# Reading a Nanobody Interface, One Change at a Time

A methionine on a helix is the most distinctive feature of this site. Its long, flexible, nonpolar side chain offers a binder a greasy surface with little to hydrogen-bond to. It belongs to a bacterial RidA family protein, the target here, and the binder is a nanobody. Everything below, structures and outcomes alike, is computed by a prediction model; nobody has measured binding.

Target sequence: MSKAVIDTASATVYISGQVDWDMNHQVSCHTVEGQLKKVLTNLTTVLDAAGSSIENLLNLRIYVRGELGEFMGDIAPILVQYLGESRPALTGIGVASLASKEILVEIEATAALK

Starting binder sequence: QVQLQESGGGLVQAGGSLRLSCAGSGRLSNSFLVAWFRQAPGKEREFVSSIELGSGKTVYRDSVKGRFTIARDNAANAVYLQMNSLKPEDTAVYYCAAFDMRRLALYWGQGTQVTVSS

Residues are numbered sequentially along each chain, not by an antibody scheme. The methionine is Met72. Along the same helical face lie Ala76, Pro77 and Val80, with Leu90 on a neighboring strand. At the edge, a loop carries the charged residues Glu85 and Arg87.

In the starting model, the binder's Leu33 (CDR1) rests on Ala76 and Pro77. From CDR3, Phe99 covers Met72, Ala76, Val80 and Leu90, Met101 touches Met72 and Ala76, and Leu104 reaches Met72 and Thr91. The framework adds Phe37, Phe47 and Trp108, plus Arg45, which forms a salt bridge with Glu85. Lys57 (CDR2) forms another with Asp74.

Each design below changes the best design so far. Before reading on from a heading, try to guess the result.

## 1. Phe99 to Met

Following Phe99 to Met in CDR3, the complex with the target is predicted to be less stable, so the starting binder remains the best design so far. Phe99 lies against the target's Met72, Ala76, Val80 and Leu90. The model finds no reliable placement for Met99, so its new contacts cannot be read. Methionine is also nonpolar, but it lacks an aromatic ring, and that may be the loss that matters.

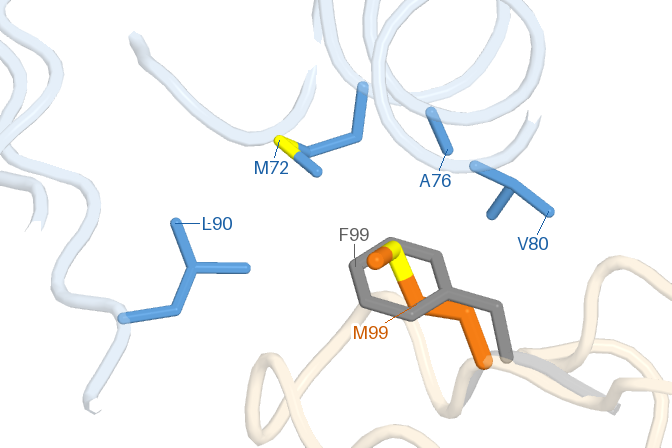
Phe99 to Met, with the old side chain in gray, the new one in orange and the target's Met72, Ala76, Val80 and Leu90 in blue. Dashes in these pictures mark polar contacts in a single prediction; the description keeps to bonds found in a majority of the models.

## 2. Asn30 to Asp, Met101 to Phe, Ala105 to Glu

The grip of the Asn30 to Asp, Met101 to Phe, Ala105 to Glu variant on the target loosens, according to the model, and the starting binder stays in place. Met101 (CDR3) touches the target's Met72 and Ala76, while Asn30 (CDR1) and Ala105 (CDR3) have no steady contact with the target. The variant's pose is uncertain. Two changes add negative charge and one adds a bulky ring; nothing here separates their effects.

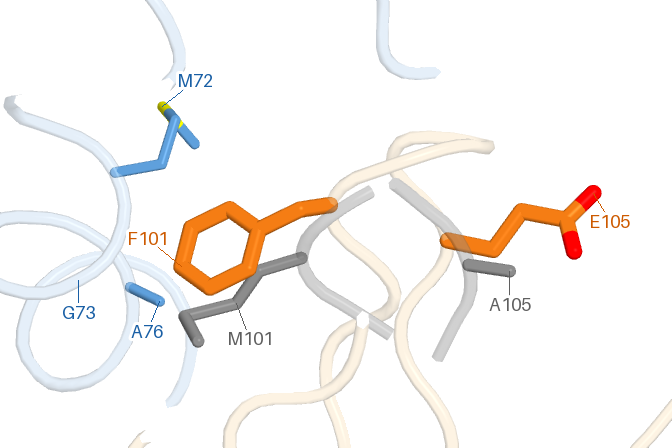
Met101 to Phe and Ala105 to Glu, shown with the target's Met72, Gly73 and Ala76.

## 3. Ser55 to Thr, Leu104 to Met, Leu106 to Met

As for Ser55 to Thr, Leu104 to Met and Leu106 to Met, the binder ends up binding better in the prediction and becomes the best design so far. In CDR3, Leu104 touches the target's Met72 and Thr91; Met104 keeps Met72 and trades Thr91 for Leu90. Residue 106 goes from grazing Val80 to resting firmly on it. The binder's Phe37 also gains Gly84. Thr55, in CDR2, makes no steady contact. Methionine's flexibility may help it fit this nonpolar surface, though the three changes were made together.

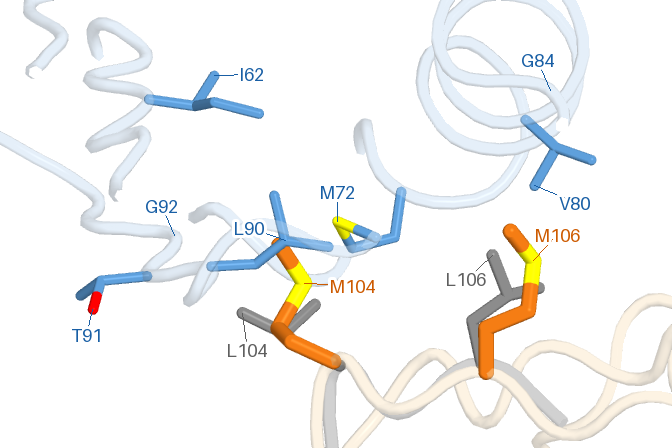
Leu104 to Met and Leu106 to Met, near the target's Met72, Val80, Gly84 and Leu90.

## 4. Ser50 to Asn, Phe99 to Tyr, Met104 to Leu

With Ser50 to Asn, Phe99 to Tyr and Met104 to Leu on the binder, predicted binding is far down against the best design so far, which is kept. Ser50 (CDR2) only grazes the target's Pro77. Phe99 covers Ala76, Val80 and Leu90, and Met104 covers Met72 and Leu90. None of the replacements settles into a dependable pose. Tyrosine keeps the ring but brings a polar hydroxyl toward nonpolar neighbors, a possible cost that the other two changes prevent us from isolating.

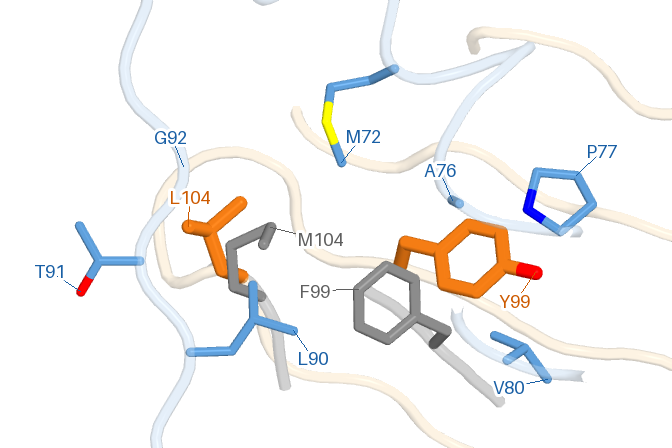
Phe99 to Tyr and Met104 to Leu, with the target's Met72, Ala76, Val80 and Leu90 among the residues drawn.

## 5. Leu33 to Met, Ser50 to Tyr, Val59 to Gln

The predicted consequence of Leu33 to Met, Ser50 to Tyr and Val59 to Gln is weakened binding, and the design is set aside. The contacts alone would suggest otherwise. Met33 keeps the target's Ala76 and Pro77 and adds Val80, Tyr50 now rests on Pro77, and the binder's Met106 and Trp108 gain contacts with Leu83 and Gly84. Against that, Gln59 loses the light touch Val59 had on Pro77 and Gln81, and Phe37 loses Gly84. The contacts don't settle which change does the harm.

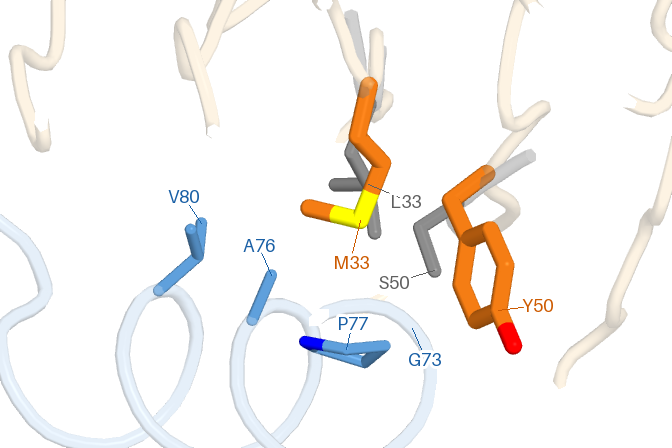
Leu33 to Met and Ser50 to Tyr, beside the target's Gly73, Ala76, Pro77 and Val80.

## 6. Leu33 to Asn, Glu52 to Arg, Phe99 to Trp

Carrying Leu33 to Asn, Glu52 to Arg and Phe99 to Trp, the complex with the target appears much less stable in the model than the best design so far, which carries on unchanged. Leu33 sits on the target's Ala76 and Pro77, Glu52 (CDR2) brushes Gly73, and Phe99 covers Ala76, Val80 and Leu90. The new side chains have no trustworthy positions. Asparagine puts a polar group where leucine met nonpolar residues, which may contribute, but the trio cannot be untangled.

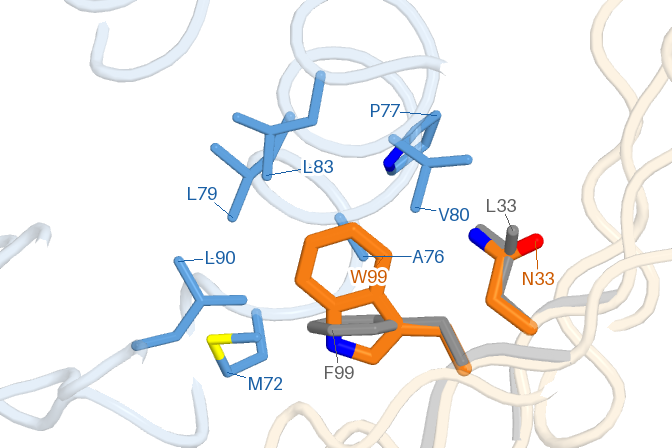
Leu33 to Asn and Phe99 to Trp, laid onto the earlier design's pose, with the target's Ala76, Pro77, Val80 and Leu90 among the residues drawn.

## 7. Leu33 to Trp, Phe99 to Leu, Met101 to Trp

Following Leu33 to Trp, Phe99 to Leu and Met101 to Trp, the complex with the target is predicted to be far less stable, and the design goes no further. All three replacements are largely nonpolar, so greasiness alone is evidently not enough. Two positions gain much bulk while residue 99 gives up its ring. That reshuffling of size probably disturbs the fit over the target's Met72, Ala76 and Pro77, though the model offers no clear pose to confirm it.

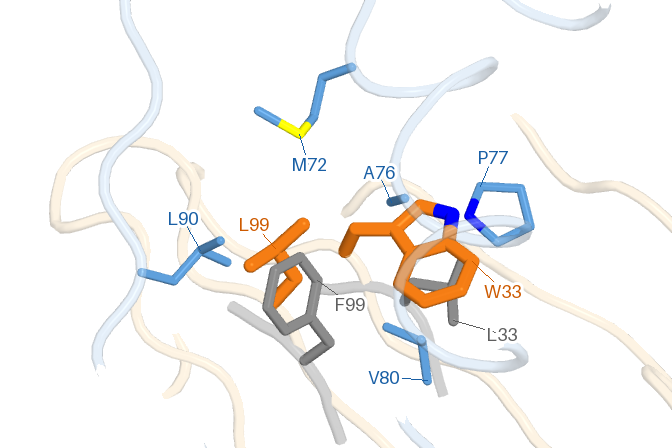
Leu33 to Trp and Phe99 to Leu, with the target's Met72, Ala76, Pro77, Val80 and Leu90.

## 8. Glu52 to Leu

The grip of the Glu52 to Leu variant on the target tightens in the prediction, and this becomes the best design so far. Glu52, in CDR2, merely grazes the target's Gly73; Leu52 rests on it properly. The binder's Leu33 also gains contact with Val80. A likely reason is that a nonpolar side chain suits this spot better than a charged one, which pays a price for leaving water. As the only change, it earns the credit.

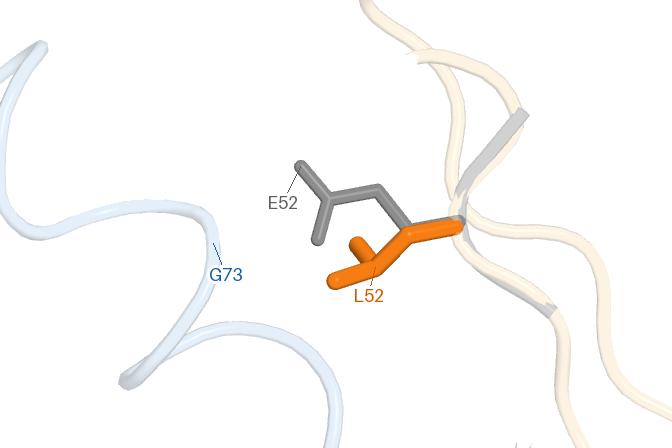
Glu52 to Leu, beside the target's Gly73.

## 9. Ser31 to Asn, Phe32 to Tyr, Ala105 to Gln

As for Ser31 to Asn, Phe32 to Tyr and Ala105 to Gln, the binder ends up binding better by prediction, and it takes over as the best design so far. The contacts don't explain why. None of these residues, two in CDR1 and one in CDR3, steadily touches the target before or after, and the binder's Trp108 even loses Glu85. All three new side chains are more polar, which may suit positions away from the contact surface, but this is a tentative reading of a joint result.

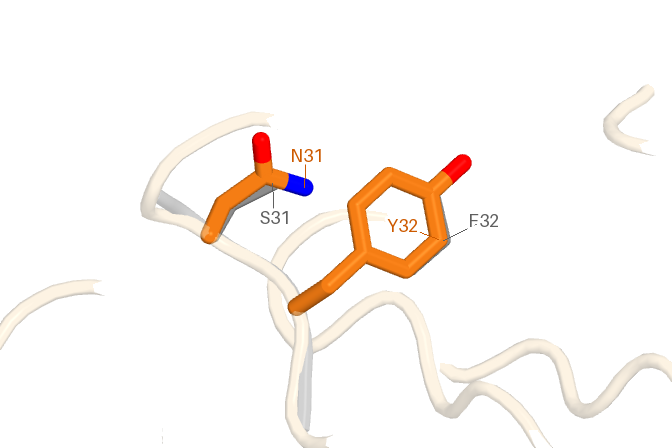
Ser31 to Asn and Phe32 to Tyr, with no target residue close enough to be drawn.

## 10. Ser50 to Glu

With Ser50 to Glu on the binder, predicted binding is down against the best design so far, which keeps its place. Yet the contacts grow: Ser50 only skims the target's Pro77, whereas Glu50 rests on Pro77 and Gln81 and hydrogen-bonds to Gln81. The binder's Leu52 gains Pro77 and its Trp108 regains Glu85. The contacts therefore don't account for the drop. One possibility is the cost of burying a full charge beside nonpolar Pro77.

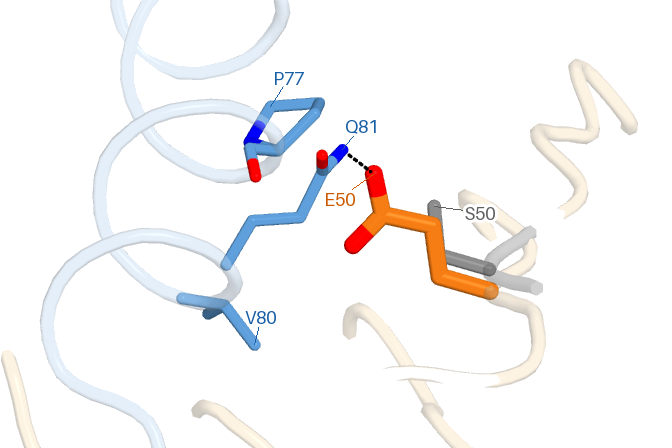
Ser50 to Glu, with the target's Pro77, Val80 and Gln81.

## 11. Leu52 to Arg, Met101 to Phe, Met104 to Leu

The predicted consequence of Leu52 to Arg, Met101 to Phe and Met104 to Leu is severely weakened binding, so none of the changes is kept. Leu52 sits on the target's Gly73, Met101 on Met72 and Ala76, and Met104 on Met72 and Leu90. No replacement can be placed with confidence. Arginine restores a charge at position 52, opposite in sign to the original glutamate, and that may hurt; the CDR3 changes could be equally responsible.

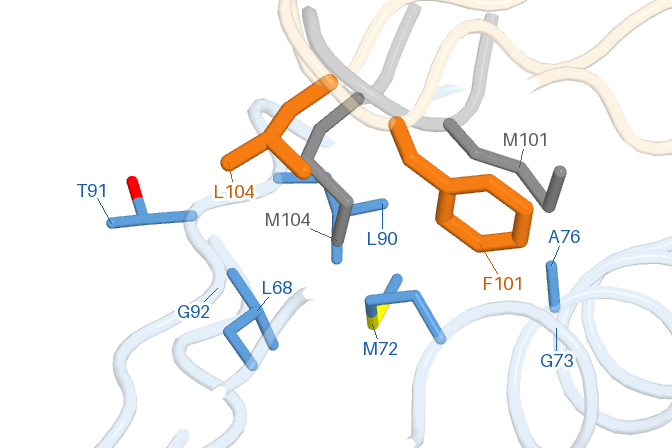
Met101 to Phe and Met104 to Leu, with the target's Met72, Gly73, Ala76 and Leu90 among the residues drawn.

## 12. Leu33 to Phe, Lys57 to Arg, Met104 to Leu

Carrying Leu33 to Phe, Lys57 to Arg and Met104 to Leu, the complex with the target appears far less stable in the model than the best design so far, which stands. Leu33 now covers the target's Ala76, Pro77 and Val80, and Met104 covers Met72 and Leu90. Lys57 (CDR2) no longer holds a steady target contact, and its change preserves the positive charge. The larger ring at position 33 may fit poorly, but the combination leaves that open.

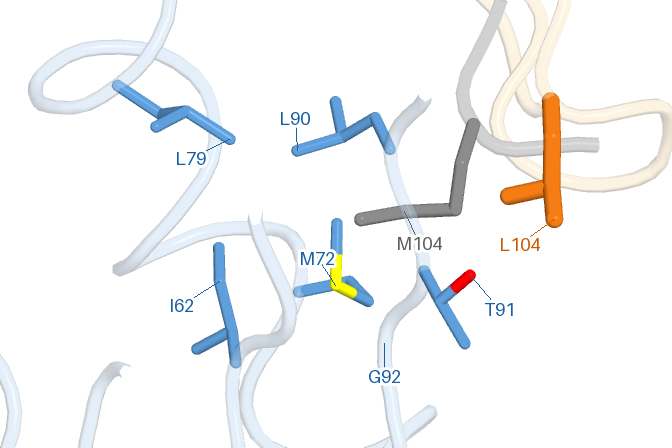
Met104 to Leu, laid onto the earlier design's pose, with the target's Met72, Leu90 and Thr91 among the residues drawn.

## 13. Leu33 to Arg, Ser50 to Lys, Val59 to Met

Following Leu33 to Arg, Ser50 to Lys and Val59 to Met, the complex with the target is predicted to be much less stable, and the design is dropped. Leu33 rests on the target's Ala76, Pro77 and Val80, while Ser50 and Val59 only skim Pro77. The new pose is unreliable. Two positive charges arriving at a largely nonpolar patch are a plausible burden, although the share due to each change is unknown.

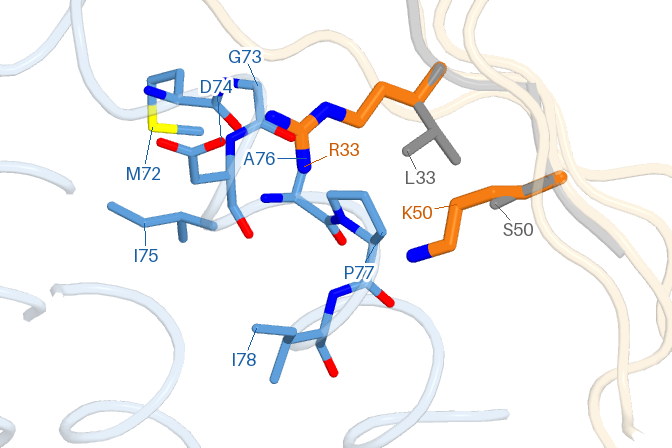
Leu33 to Arg and Ser50 to Lys, laid onto the earlier design's pose, with the target's Gly73, Ala76 and Pro77 among the residues drawn.

## 14. Ser50 to Arg, Leu52 to Gly, Met104 to Gln

The grip of the Ser50 to Arg, Leu52 to Gly, Met104 to Gln variant on the target loosens greatly in the prediction, and the previous best remains. Leu52 covers the target's Gly73, and Met104 covers Met72 and Leu90. Glycine has no side chain to continue the first contact, and glutamine brings a polar amide to the second. Either could matter, as could the charge at position 50; the uncertain pose cannot divide the blame.

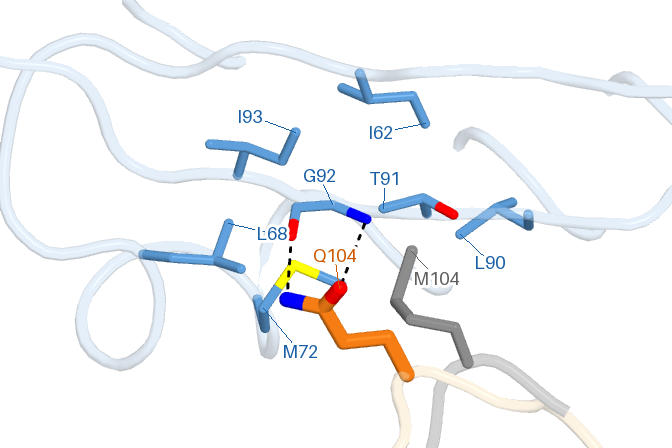
Met104 to Gln, with the target's Met72, Leu90 and Thr91 among the residues drawn.

## 15. Met101 to Phe, Met104 to Leu, Met106 to Leu

As for Met101 to Phe, Met104 to Leu and Met106 to Leu, the binder ends up binding far worse by prediction, and all three methionines stay. Together they cover the target's Met72, Ala76, Val80 and Leu90 from CDR3. The replacements are nonpolar too, so polarity is not the issue. Losing methionine's flexible shape may be, though the model gives no firm pose and no way to single out one position.

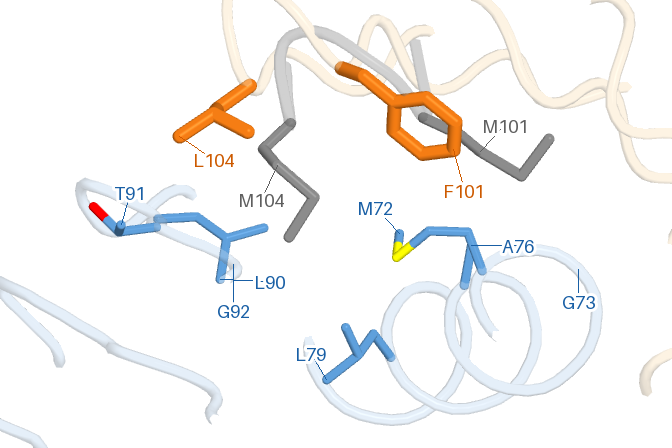
Met101 to Phe and Met104 to Leu, with the target's Met72, Ala76 and Leu90 among the residues drawn.

## 16. Leu33 to Glu

With Leu33 to Glu on the binder, predicted binding is far down against the best design so far, which is retained. Here a single change carries the whole effect. Leu33 lies on the target's Ala76, Pro77 and Val80, all nonpolar. Glutamate brings a negative charge that none of them can pair with, the likely reason for the loss. Its modelled position is not dependable.

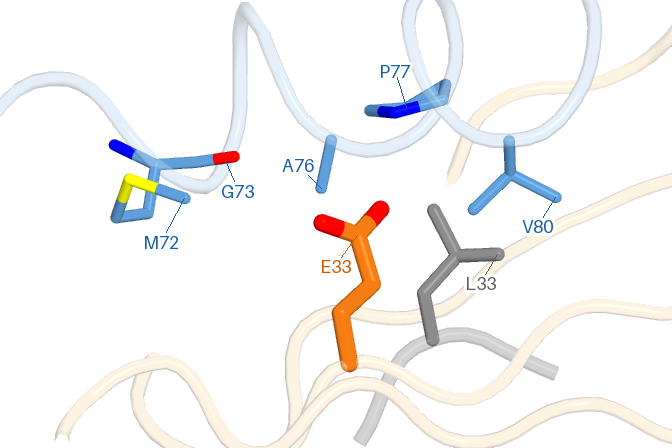
Leu33 to Glu, with the target's Met72, Gly73, Ala76, Pro77 and Val80.

## 17. Phe99 to Thr

The predicted consequence of Phe99 to Thr is greatly weakened binding, and phenylalanine stays. Phe99 spans the target's Ala76, Val80 and Leu90. Threonine is much smaller, partly polar and has no ring, so it probably cannot cover the same nonpolar surface. The model does not place it reliably, but again only one change is involved.

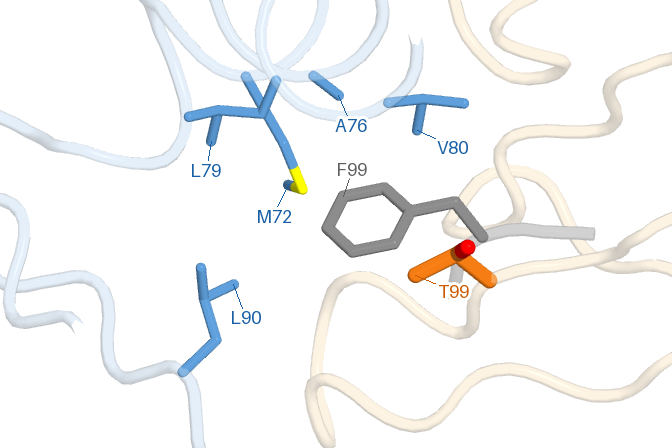
Phe99 to Thr, with the target's Met72, Ala76, Leu79, Val80 and Leu90.

## 18. Leu33 to Tyr

Carrying Leu33 to Tyr, the complex with the target appears far less stable in the model than the best design so far, which is left unchanged. Leu33 contacts the target's Ala76, Pro77 and Val80. Tyrosine is bulkier and ends in a hydroxyl, so size, polarity or both may spoil the fit. No clear pose shows which.

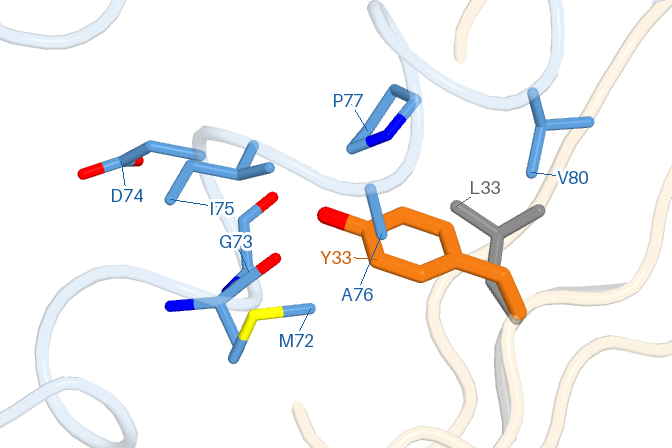
Leu33 to Tyr, laid onto the earlier design's pose, with the target's Met72, Ala76, Pro77 and Val80 among the residues drawn.

## The best design overall

The best design overall is the one reached in design 9. It combines the changes from designs 3, 8 and 9, and its predicted binding is far better than the starting binder's, with a confidently modelled interface.

Final binder sequence: QVQLQESGGGLVQAGGSLRLSCAGSGRLSNNYLVAWFRQAPGKEREFVSSILLGTGKTVYRDSVKGRFTIARDNAANAVYLQMNSLKPEDTAVYYCAAFDMRRMQMYWGQGTQVTVSS

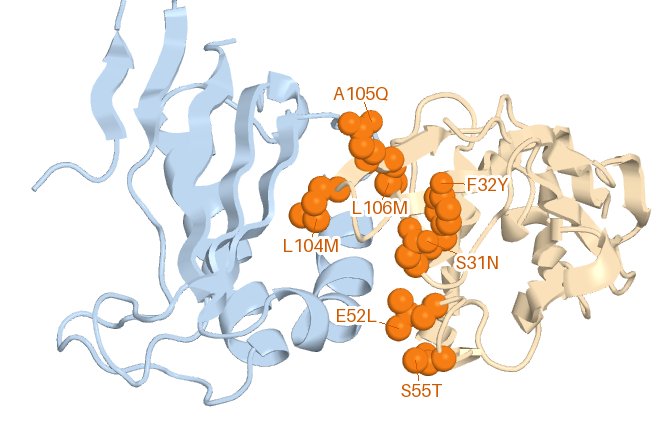
The whole final complex, with the target in pale blue, the binder in pale orange and the side chains that differ from the start as orange spheres.

## What this target wants from a binder

The predictions favor a nonpolar, closely fitted surface over the target's Met72, Ala76, Pro77, Val80 and Leu90. Position 33 wants leucine: glutamate and tyrosine each fail badly alone, and no other replacement appears in an improved design. Position 99 wants phenylalanine, since methionine alone weakens predicted binding and threonine alone does so severely. Tyrosine, tryptophan and leucine there also accompany large losses, but always alongside other changes.

Methionine is favored at 101, 104 and 106, with less certainty, because those positions were only ever changed in company. At 52, leucine beats glutamate on its own, and the designs with arginine or glycine there do far worse. At 50, the small serine is the safe choice: glutamate hurts alone despite making more contacts, and larger or more polar replacements appear only in weakened combinations.

At the edge, Arg45 keeps its salt bridge with the target's Glu85 in the final model, so a positive charge looks well placed there, though no change tested it. Away from the contacts, Asn31, Tyr32 and Gln105 are favored as a group, for reasons the model does not show. Above all, the predictions advise against putting charge into the nonpolar center, and against assuming that more contacts, or more bulk, mean a better binder.